Interviewer: What is the starting design, and how does it sit on its target?

The target, a putative nickel-responsive regulator from Candidatus Woesearchaeota: MEKITRKSIAFGKKELPQFDRMIAKRGYKNRSEAVRDLVRDSLVKEKTEDPKSKMMATLTIVYNHHDHDVQHNLTHIQHHHPGLIISAMHTHMNKDDCMEVIVLRGKVRDIKSLGEMMIAAKGVRHGKLVLTGN

The starting nanobody: QVQLVESGGGVVQAGGSLRLSCAASGSNFRDYSMAWYRQAPGNVRRLVAAISSSPDITNYEDSVRGRFTISRDNAENTVSLQMNSLKPEDTAIYYCNVLSLEFSRDSSSSSWGQGTQVTVSS

Predicted structure:
């Protein structure tokens, strides 16, 4: 059972109707549920700005598998940053292109820097790095 | 926010060498992947080489692979580009900057330096 603490929050008169409309649109049952999610998201964002914080992340890249830079960089990371790559899922999208979903765990500095290098590698069409909590 | 000053450009004969340097200030340089870009006349700015913060991963565009070497000194907050076997097509203004992910950058948080001109005569 999850413990909770009850507190009151004041809203601006202009903001509250906008907030209620937004949370109804997103399918929240009540303000408390929505506020808890916003607080959690803000706390996660705070951690992503601390390079020493340890976090988990997903890196999704779409790339031409005939270019070898992506696989070379993945192998290098596995050898020189042990434990950073938790798992990777490789899917062929078509004859030339692959999608790779890589689960990362480690310092924000390493996740961001190495994720940026992977996305910028030759043959990558696009990619996205998403950091999340422990 | 990172402020960057490029230097080391010049005029050199084909086959020659130059070493570019980039001094960074004003932020946590060691937390970012860094890159060199170049812009030839009438063209867009393009990535030349990049280096991770750790700094054990490097990427190079095909035309410079084997001839250029990117390196960094996190203690001195510098990024360097050693350019060997220079060709006339390497003529451009060279810039350094953080390697950015599209979703992680506002236009107000990133700026380009003046760059450093490299001219390779045949």
């Amino acid at each position: 059972m999850e413990k909770i603490t009850r507190k009151s929050i004041a809203f601006g008169k202009k903001e509250l109707p906008q907030f209620d409309r937004m949370i109804a649109k997103r399918g929240y049952k009540n303000r408390s549920e929505a506020v808890r999610d916003l607080v959690r998201d803000s706390l996660v964002k705070e951690k992503t700005e601390d390079p020493k914080s340890k976090m988990m992340a997903t890196l999704t890249i779409v790339y031409n598998h005939h270019d070898h830079d992506v696989q070379h960089n993945l192998t290098h990371i596995q050898h020189h940053h042990p434990g950073l790559i938790i798992s990777a899922m490789h899917t062929h999208m078509n004859k030339d292109d692959c999608m790779e979903v890589i689960v990362l765990r480690g310092k924000v500095r390493d996740i961001k820097s190495l994720g940026e290098m992977m996305i910028a590698a030759k043959g990558v069409r696009h990619g996205k790095l998403v950091l999340t909590g422990n | 926010q990172v402020q960057l000053v490029e230097s080391g450009g010049g005029v050199v004969q084909a086959g020659g060498s130059l070493r570019l340097s980039c001094a960074a200030s004003g932020s946590n340089f060691r937390d970012y992947s860094m890159a060199w870009y170049r812009q030839a006349p009438g063209n867009v700015r393009r990535l030349v080489a990049a280096i991770s913060s750790s700094p054990d991963i490097t990427n190079y565009e095909d035309s410079v692979r084997g001839r250029f070497t990117i390196s960094r000194d996190n203690a001195e907050n510098t990024v360097s580009l050693q350019m060997n076997s220079l060709k006339p097509e390497d003529t451009a203004i060279y810039y350094c900057n953080v390697l950015s992910l599209e979703f992680s950058r506002d236009s107000s948080s990133s700026s380009w330096g003046q760059g450093t001109q490299v001219t390779v005569s045949s």

Designer: All structures and binding effects here are computed, not measured. Residues are numbered sequentially along each chain, not by an antibody scheme.

The nanobody lies against two target helices. Its Ala50, Ile57, Asn59 and Leu99 gather around target Met117, while its Ser33 and Ser53 hydrogen-bond to target Ser113. In CDR3, Leu101 and Phe103 reach target Leu129. Binder Asp31, Asp62 and Arg65 form salt bridges with target Arg109, Lys122 and Asp69, respectively. This is our first template, the running best against which each candidate is judged.

Interviewer: I need a binder at least as good as the template. Does S53R with D56T clear that bar?

Designer: No, it is predicted to fall far short. In the template's CDR2, Ser53 hydrogen-bonds to target Ser113, and Asp56 to target His76 and His81. The candidate has no reliable pose. Arginine may be too bulky, or threonine a poor substitute beside the histidines, but the pair hides which matters.

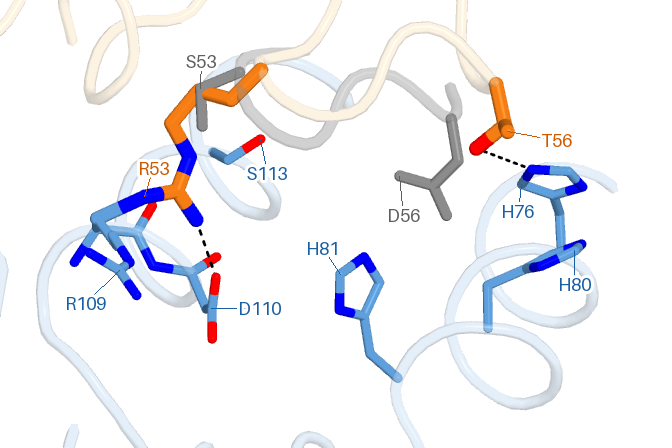
S53R and D56T near target His76, His81 and Ser113, with old side chains gray, new ones orange and target residues blue. Only one of the repeated predictions is pictured each time, with dashes for its possible hydrogen bonds; the description keeps to bonds found in a majority of the models.

Interviewer: Would I51P count as an affinity-maturing change?

Designer: No, predicted affinity erodes sharply, and no convincing pose emerges. Binder Ile51 only grazes target Met117, so I suspect a structural role at the base of CDR2, where proline would restrict the backbone.

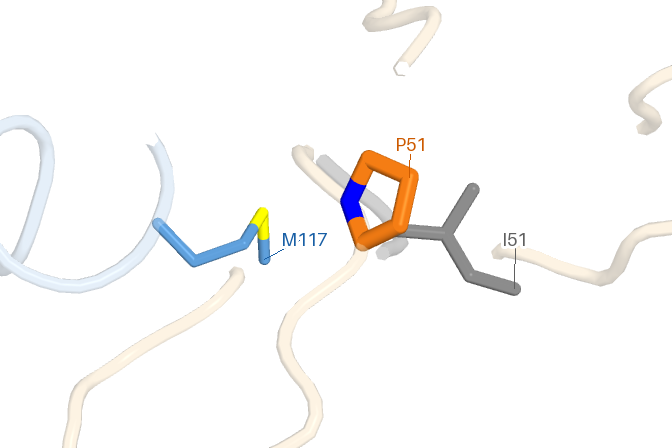
I51P laid onto the earlier design's pose, beside target Met117.

Interviewer: Is P55L a gain or a loss for binding?

Designer: A predicted gain, and it becomes the template. In CDR2, Pro55 makes no lasting contact. Leucine settles against target Ile77, His81, Leu84, Asp110 and Leu114, and its backbone hydrogen-bonds to target His76 and His81. It plausibly fills a largely hydrophobic hollow, while restoring the backbone NH that proline lacks.

The pose also shifts. Binder Ser33 trades its bond to the target's Ser113 backbone for bonds to Glu116, and binder Asp31 loses its packing on target Pro51 and its salt bridge to Arg109.

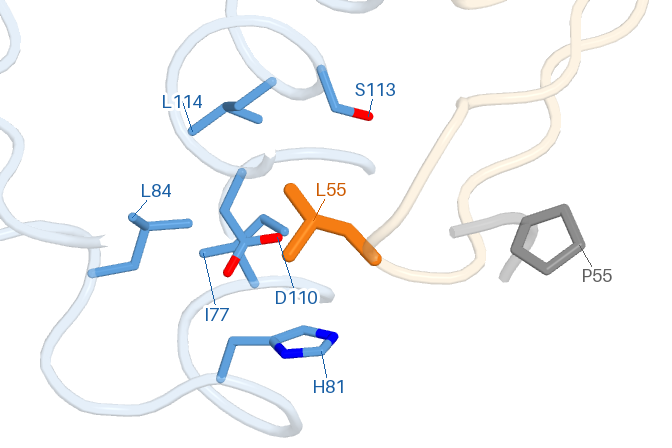
P55L, with the old binder laid onto the new pose, among target Ile77, His81, Leu84, Asp110 and Leu114.

Interviewer: Does S52D meet the standard of this new template?

Designer: Yes, it is predicted to roughly match it, so the template stays. Aspartate keeps this CDR2 serine's contact with target Met117 and adds a hydrogen bond to target Ser113. Losses may offset that: binder Ser33 and Ser54 give up backbone bonds, and binder Glu102 its salt bridge to target Lys128.

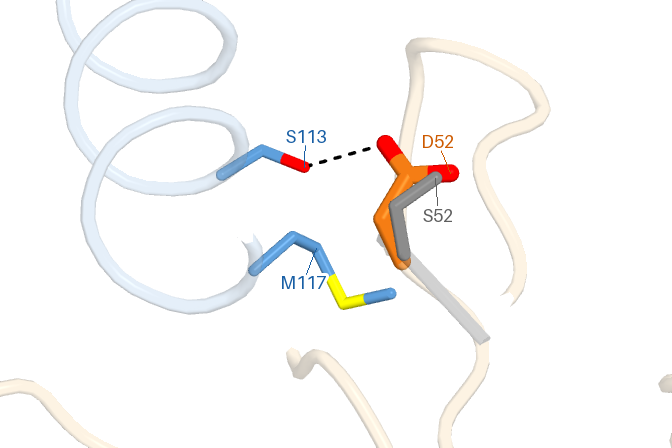
S52D beside target Ser113 and Met117.

Interviewer: Does L101I mature affinity?

Designer: No, predicted affinity stays about flat, and we keep leucine. This CDR3 side chain rests on target Lys112 and Glu116, whereas isoleucine rests on Glu116 and Leu129. Binder Phe103 leaves target Ile119, and the Glu102 salt bridge goes again. Either hydrophobic shape seems acceptable here.

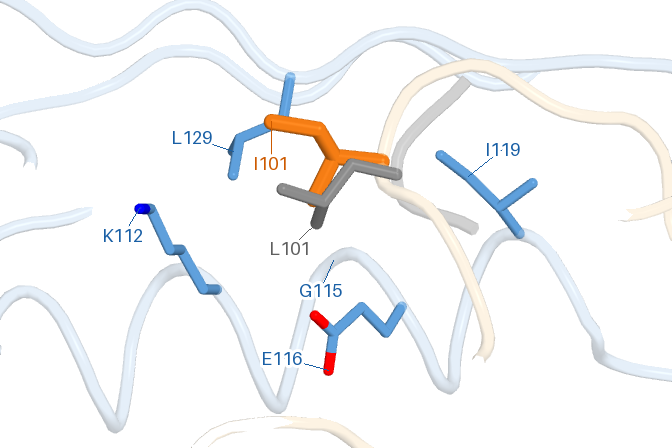
L101I near target Lys112, Glu116 and Leu129.

Interviewer: Taken together, are I51L and L55W a gain or a loss?

Designer: A heavy predicted loss, with no dependable pose. Tryptophan may overfill the hollow that binder Leu55 occupies by target Ile77, Leu84 and Leu114. But replacing binder Ile51 could also disturb CDR2, so neither change takes the blame alone.

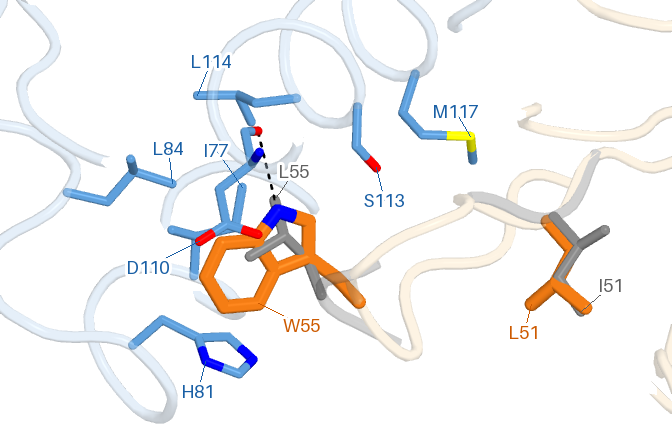
L55W and I51L, with target Ile77, His81, Leu84, Leu114 and Met117.

Interviewer: Does I57L with T58N clear the bar?

Designer: Yes, it is predicted to surpass the template, and both changes carry forward. In CDR2, Ile57 contacts target Ile77 and Met117; leucine keeps those and adds Asn73 and His76. Binder position 58 stays marginal with either side chain, and Glu102 loses its salt bridge. Leucine's broader fit along the helix is the likelier explanation, though it is not isolated.

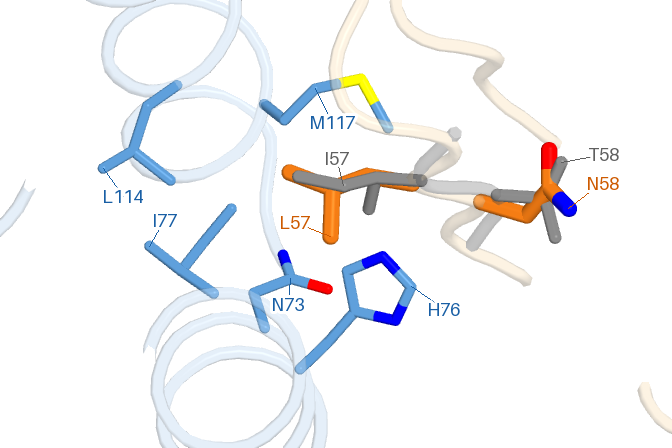
I57L and T58N beside target Asn73, His76, Ile77 and Met117.

Interviewer: Is S109G an affinity-maturing change?

Designer: No, computed affinity is about level, so the template stands. Neither serine nor glycine at this CDR3 position keeps contact with the target. Elsewhere, binder Arg30 comes close to the like-charged target Arg109, without evident cost.

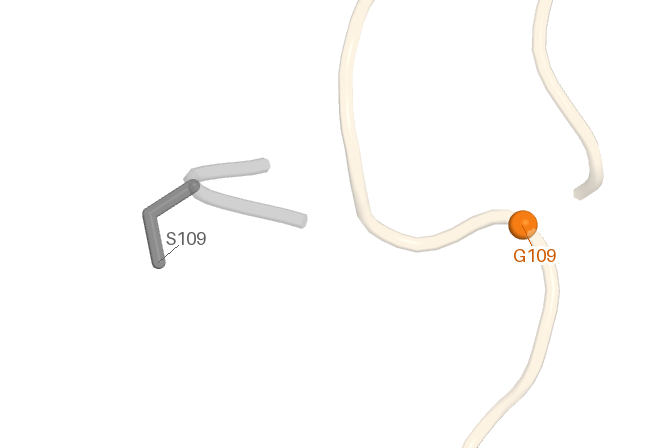
S109G, with the old binder laid onto the new pose and no target residue close enough to draw.

Interviewer: How do you read Y32K with N58I, gain or loss?

Designer: A predicted gain, and both enter the template. In CDR1, tyrosine and lysine alike only brush target Glu116. Binder position 58 still skims target Met117, now with His72 instead of Asn73, and binder Asn59 loses its bond to the Met117 backbone. Lysine might suit the nearby negative charge, but the contacts don't explain the improvement.

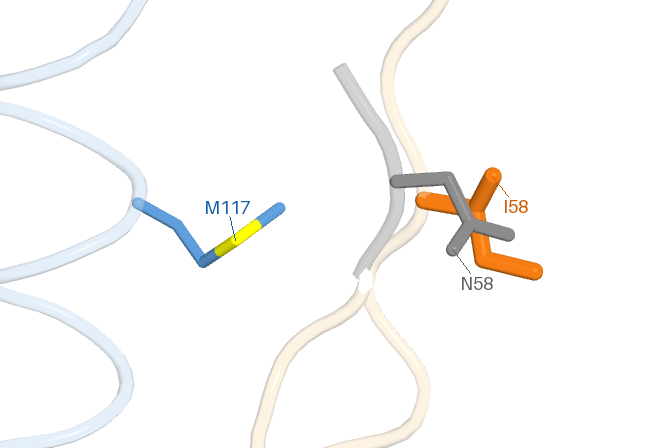
N58I beside target Met117.

Interviewer: Is S52T at least as good as that template?

Designer: No, it is predicted to fall far below it. Threonine keeps serine's contact with target Met117 and also presses on target Ser113. Binder Ser54 gains hydrogen bonds, but binder Ser33, Ser53 and Leu55 lose backbone bonds to target Glu116, Ser113 and His76, respectively. Since aspartate is tolerated here, I suspect branching next to the backbone displaces the loop.

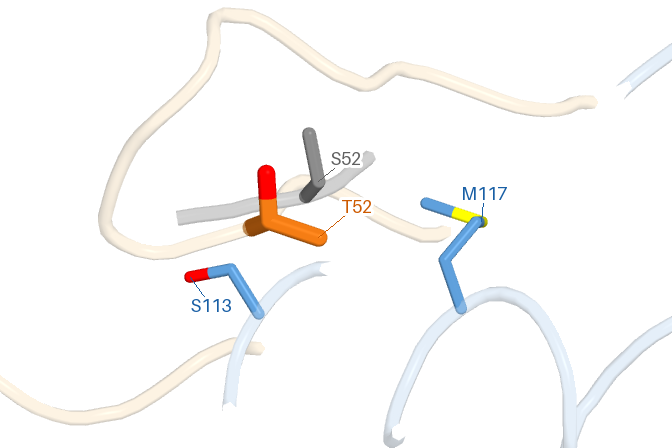
S52T against target Ser113 and Met117.

Interviewer: Would L57V with N59G mature affinity?

Designer: No, predicted affinity drops steeply. Valine keeps target Ile77 and Met117 but no longer reaches Asn73 or His76. Glycine gives up asparagine's hydrogen bond to target Asn73 and most of its contact with Met117. Binder Leu55 picks up target Ser113, yet shortening both side chains probably leaves too much surface uncovered.

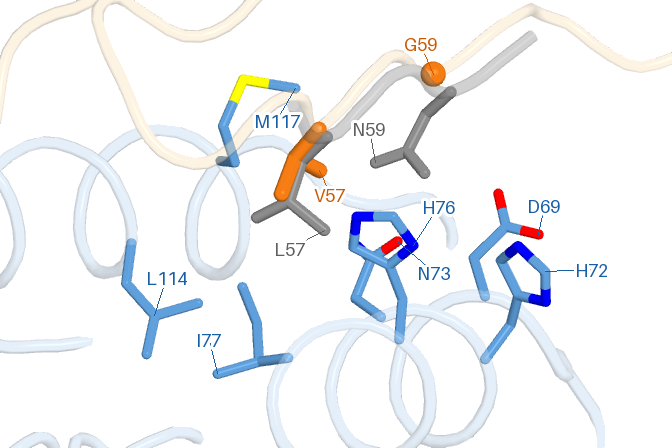
L57V and N59G near target Asn73, His76, Ile77 and Met117.

Interviewer: And L55P with I58T, a gain or a loss?

Designer: A predicted loss. Both changes restore starting residues. Proline touches target His81 and Asp110 but lacks leucine's backbone bonds and its packing on Ile77, Leu84 and Leu114. Threonine, like isoleucine, stays marginal, and binder Ser33 loses its backbone bond to target Glu116. This fits the earlier benefit of P55L, although position 58 may contribute.

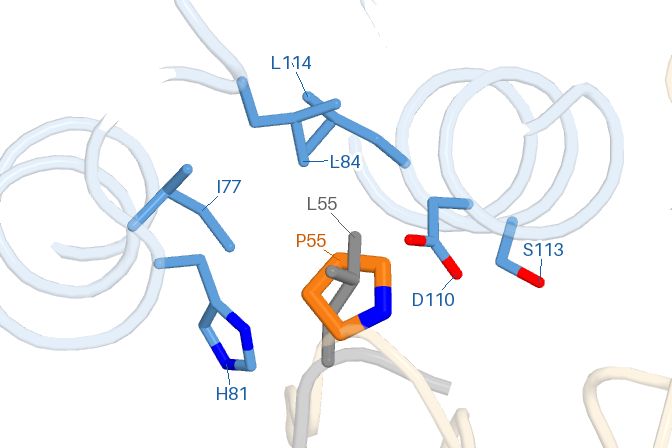
L55P among target Ile77, His81, Leu84, Asp110 and Leu114.

Interviewer: Does L101R clear the bar?

Designer: No, it falls short in the predictions. Leucine lies on target Lys112, Gly115, Glu116 and Leu129. Arginine reaches elsewhere, hydrogen-bonding to the target backbone at Ile119, Val124 and Arg125. CDR2 gains some contacts, but binder Ser53 loses its backbone bond to target Ser113. The new bonds apparently don't repay giving up a hydrophobic fit that isoleucine can also supply.

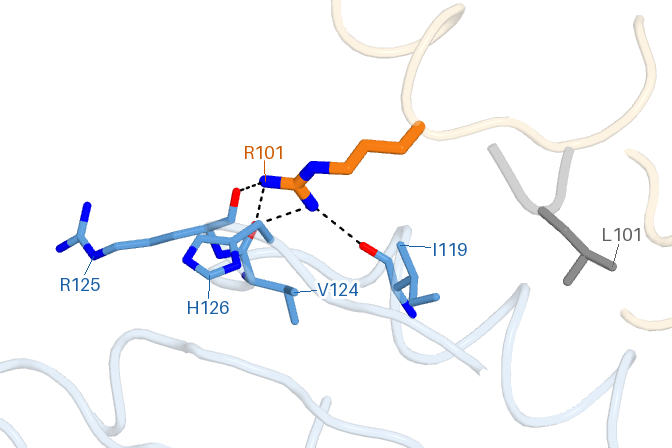
L101R, with the old binder laid onto the new pose, near target Ile119, Val124 and Arg125.

Interviewer: Would you call R30S affinity-maturing?

Designer: No, predicted affinity holds about steady, and the template keeps arginine. In CDR1, Arg30 only grazes target Arg109. Serine removes the like charge and bonds to that residue through its backbone, while binder Asp31 regains target Pro51. This edge of the interface seems to count for little.

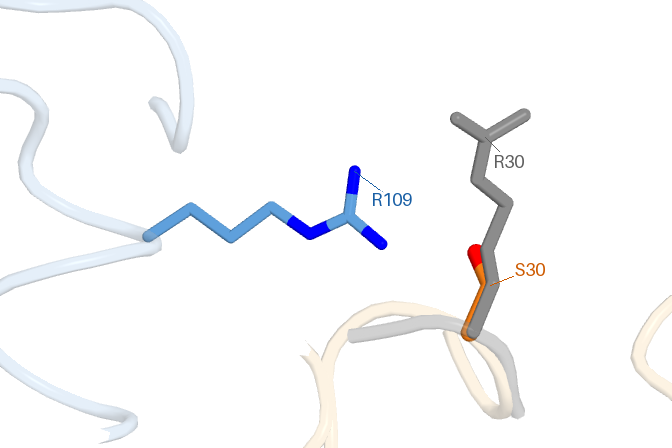
R30S beside target Arg109.

Interviewer: Is D31P with N59H a gain or a loss?

Designer: A loss, as modelled. In CDR1, proline drops aspartate's faint contacts with target Pro51, Arg109 and Glu116. Histidine at 59 touches target Asn73 and Met117 but lacks asparagine's hydrogen bond to Asn73, and binder Arg65 loses its salt bridge to target Asp69. Those polar losses may be responsible, though proline could also strain its loop.

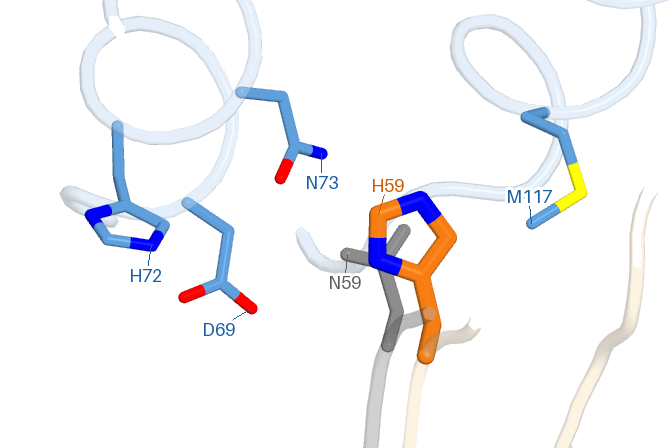
N59H near target Asp69, Asn73 and Met117.

Interviewer: Does S33K with I51V measure up to the template?

Designer: No, it is predicted to be far worse, with no trustworthy pose. Binder Ser33 hydrogen-bonds to target Glu116 through both side chain and backbone. Lysine offers a complementary charge but may be too long for that spot. Binder Ile51 is also replaced, so the cause stays open.

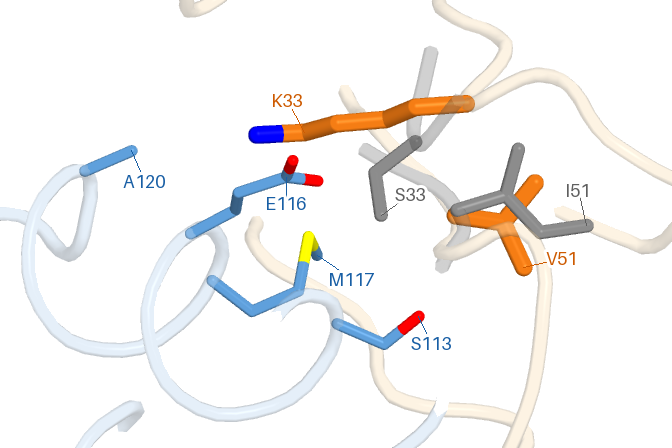
S33K and I51V with target Ser113, Glu116, Met117 and Ala120.

Interviewer: Would S52P with L99N mature affinity?

Designer: No, predicted affinity erodes badly. In CDR3, Leu99 covers target Glu116, Met117 and Ala120; asparagine swaps that packing for a hydrogen bond to the Glu116 backbone. Proline at 52 still touches Met117, but binder Ser53 and Leu55 lose their backbone bonds, despite new contacts from Asp31 and Ser54. Lost hydrophobic cover and a distorted CDR2 are both plausible causes.

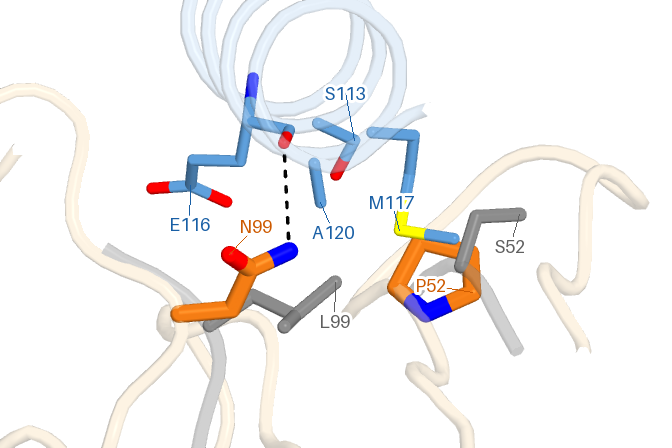
L99N and S52P around target Ser113, Glu116, Met117 and Ala120.

Interviewer: Which design is best overall?

Designer: The template carrying Y32K, P55L, I57L and T58I, the last by way of asparagine. It is predicted to bind far better than the start, with a confidently modelled interface.

Its sequence: QVQLVESGGGVVQAGGSLRLSCAASGSNFRDKSMAWYRQAPGNVRRLVAAISSSLDLINYEDSVRGRFTISRDNAENTVSLQMNSLKPEDTAIYYCNVLSLEFSRDSSSSSWGQGTQVTVSS

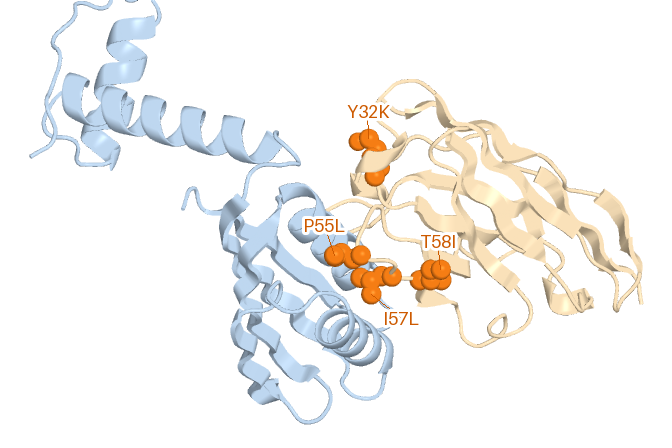
The final complex, with the target pale blue, the binder pale orange and side chains that differ from the start as orange spheres.

Interviewer: So what does this target want from a binder?

Designer: The predictions favor medium-sized hydrophobic side chains over its helices. The clearest case is binder Leu55, against target Ile77, Leu84 and Leu114, with its backbone bonded to His76 and His81. Binder Leu57 and Leu99 flank target Met117, and position 101 accepts leucine or isoleucine. Lys32 and Ile58 belong to the best design, though their roles are unexplained.

Around that core, the predictions favor compact polar partners: binder Ser33 for target Glu116, Ser53 for Ser113, Asp56 for His76 and Asn59 for Asn73. Binder Asp62 and Arg65 add salt bridges to target Lys122 and Asp69.

In the binder, they argue against proline at 51 or 55, threonine at 52 and arginine at 101. With less certainty, because the changes come in pairs, they discourage other replacements of Ile51, bulky residues at 33, 53 or 55, shortening 57 and 59, and a polar residue at 99. Above all, they favor preserving CDR2's shape and backbone bonds, since extra hydrogen bonds elsewhere do not reliably make up for them.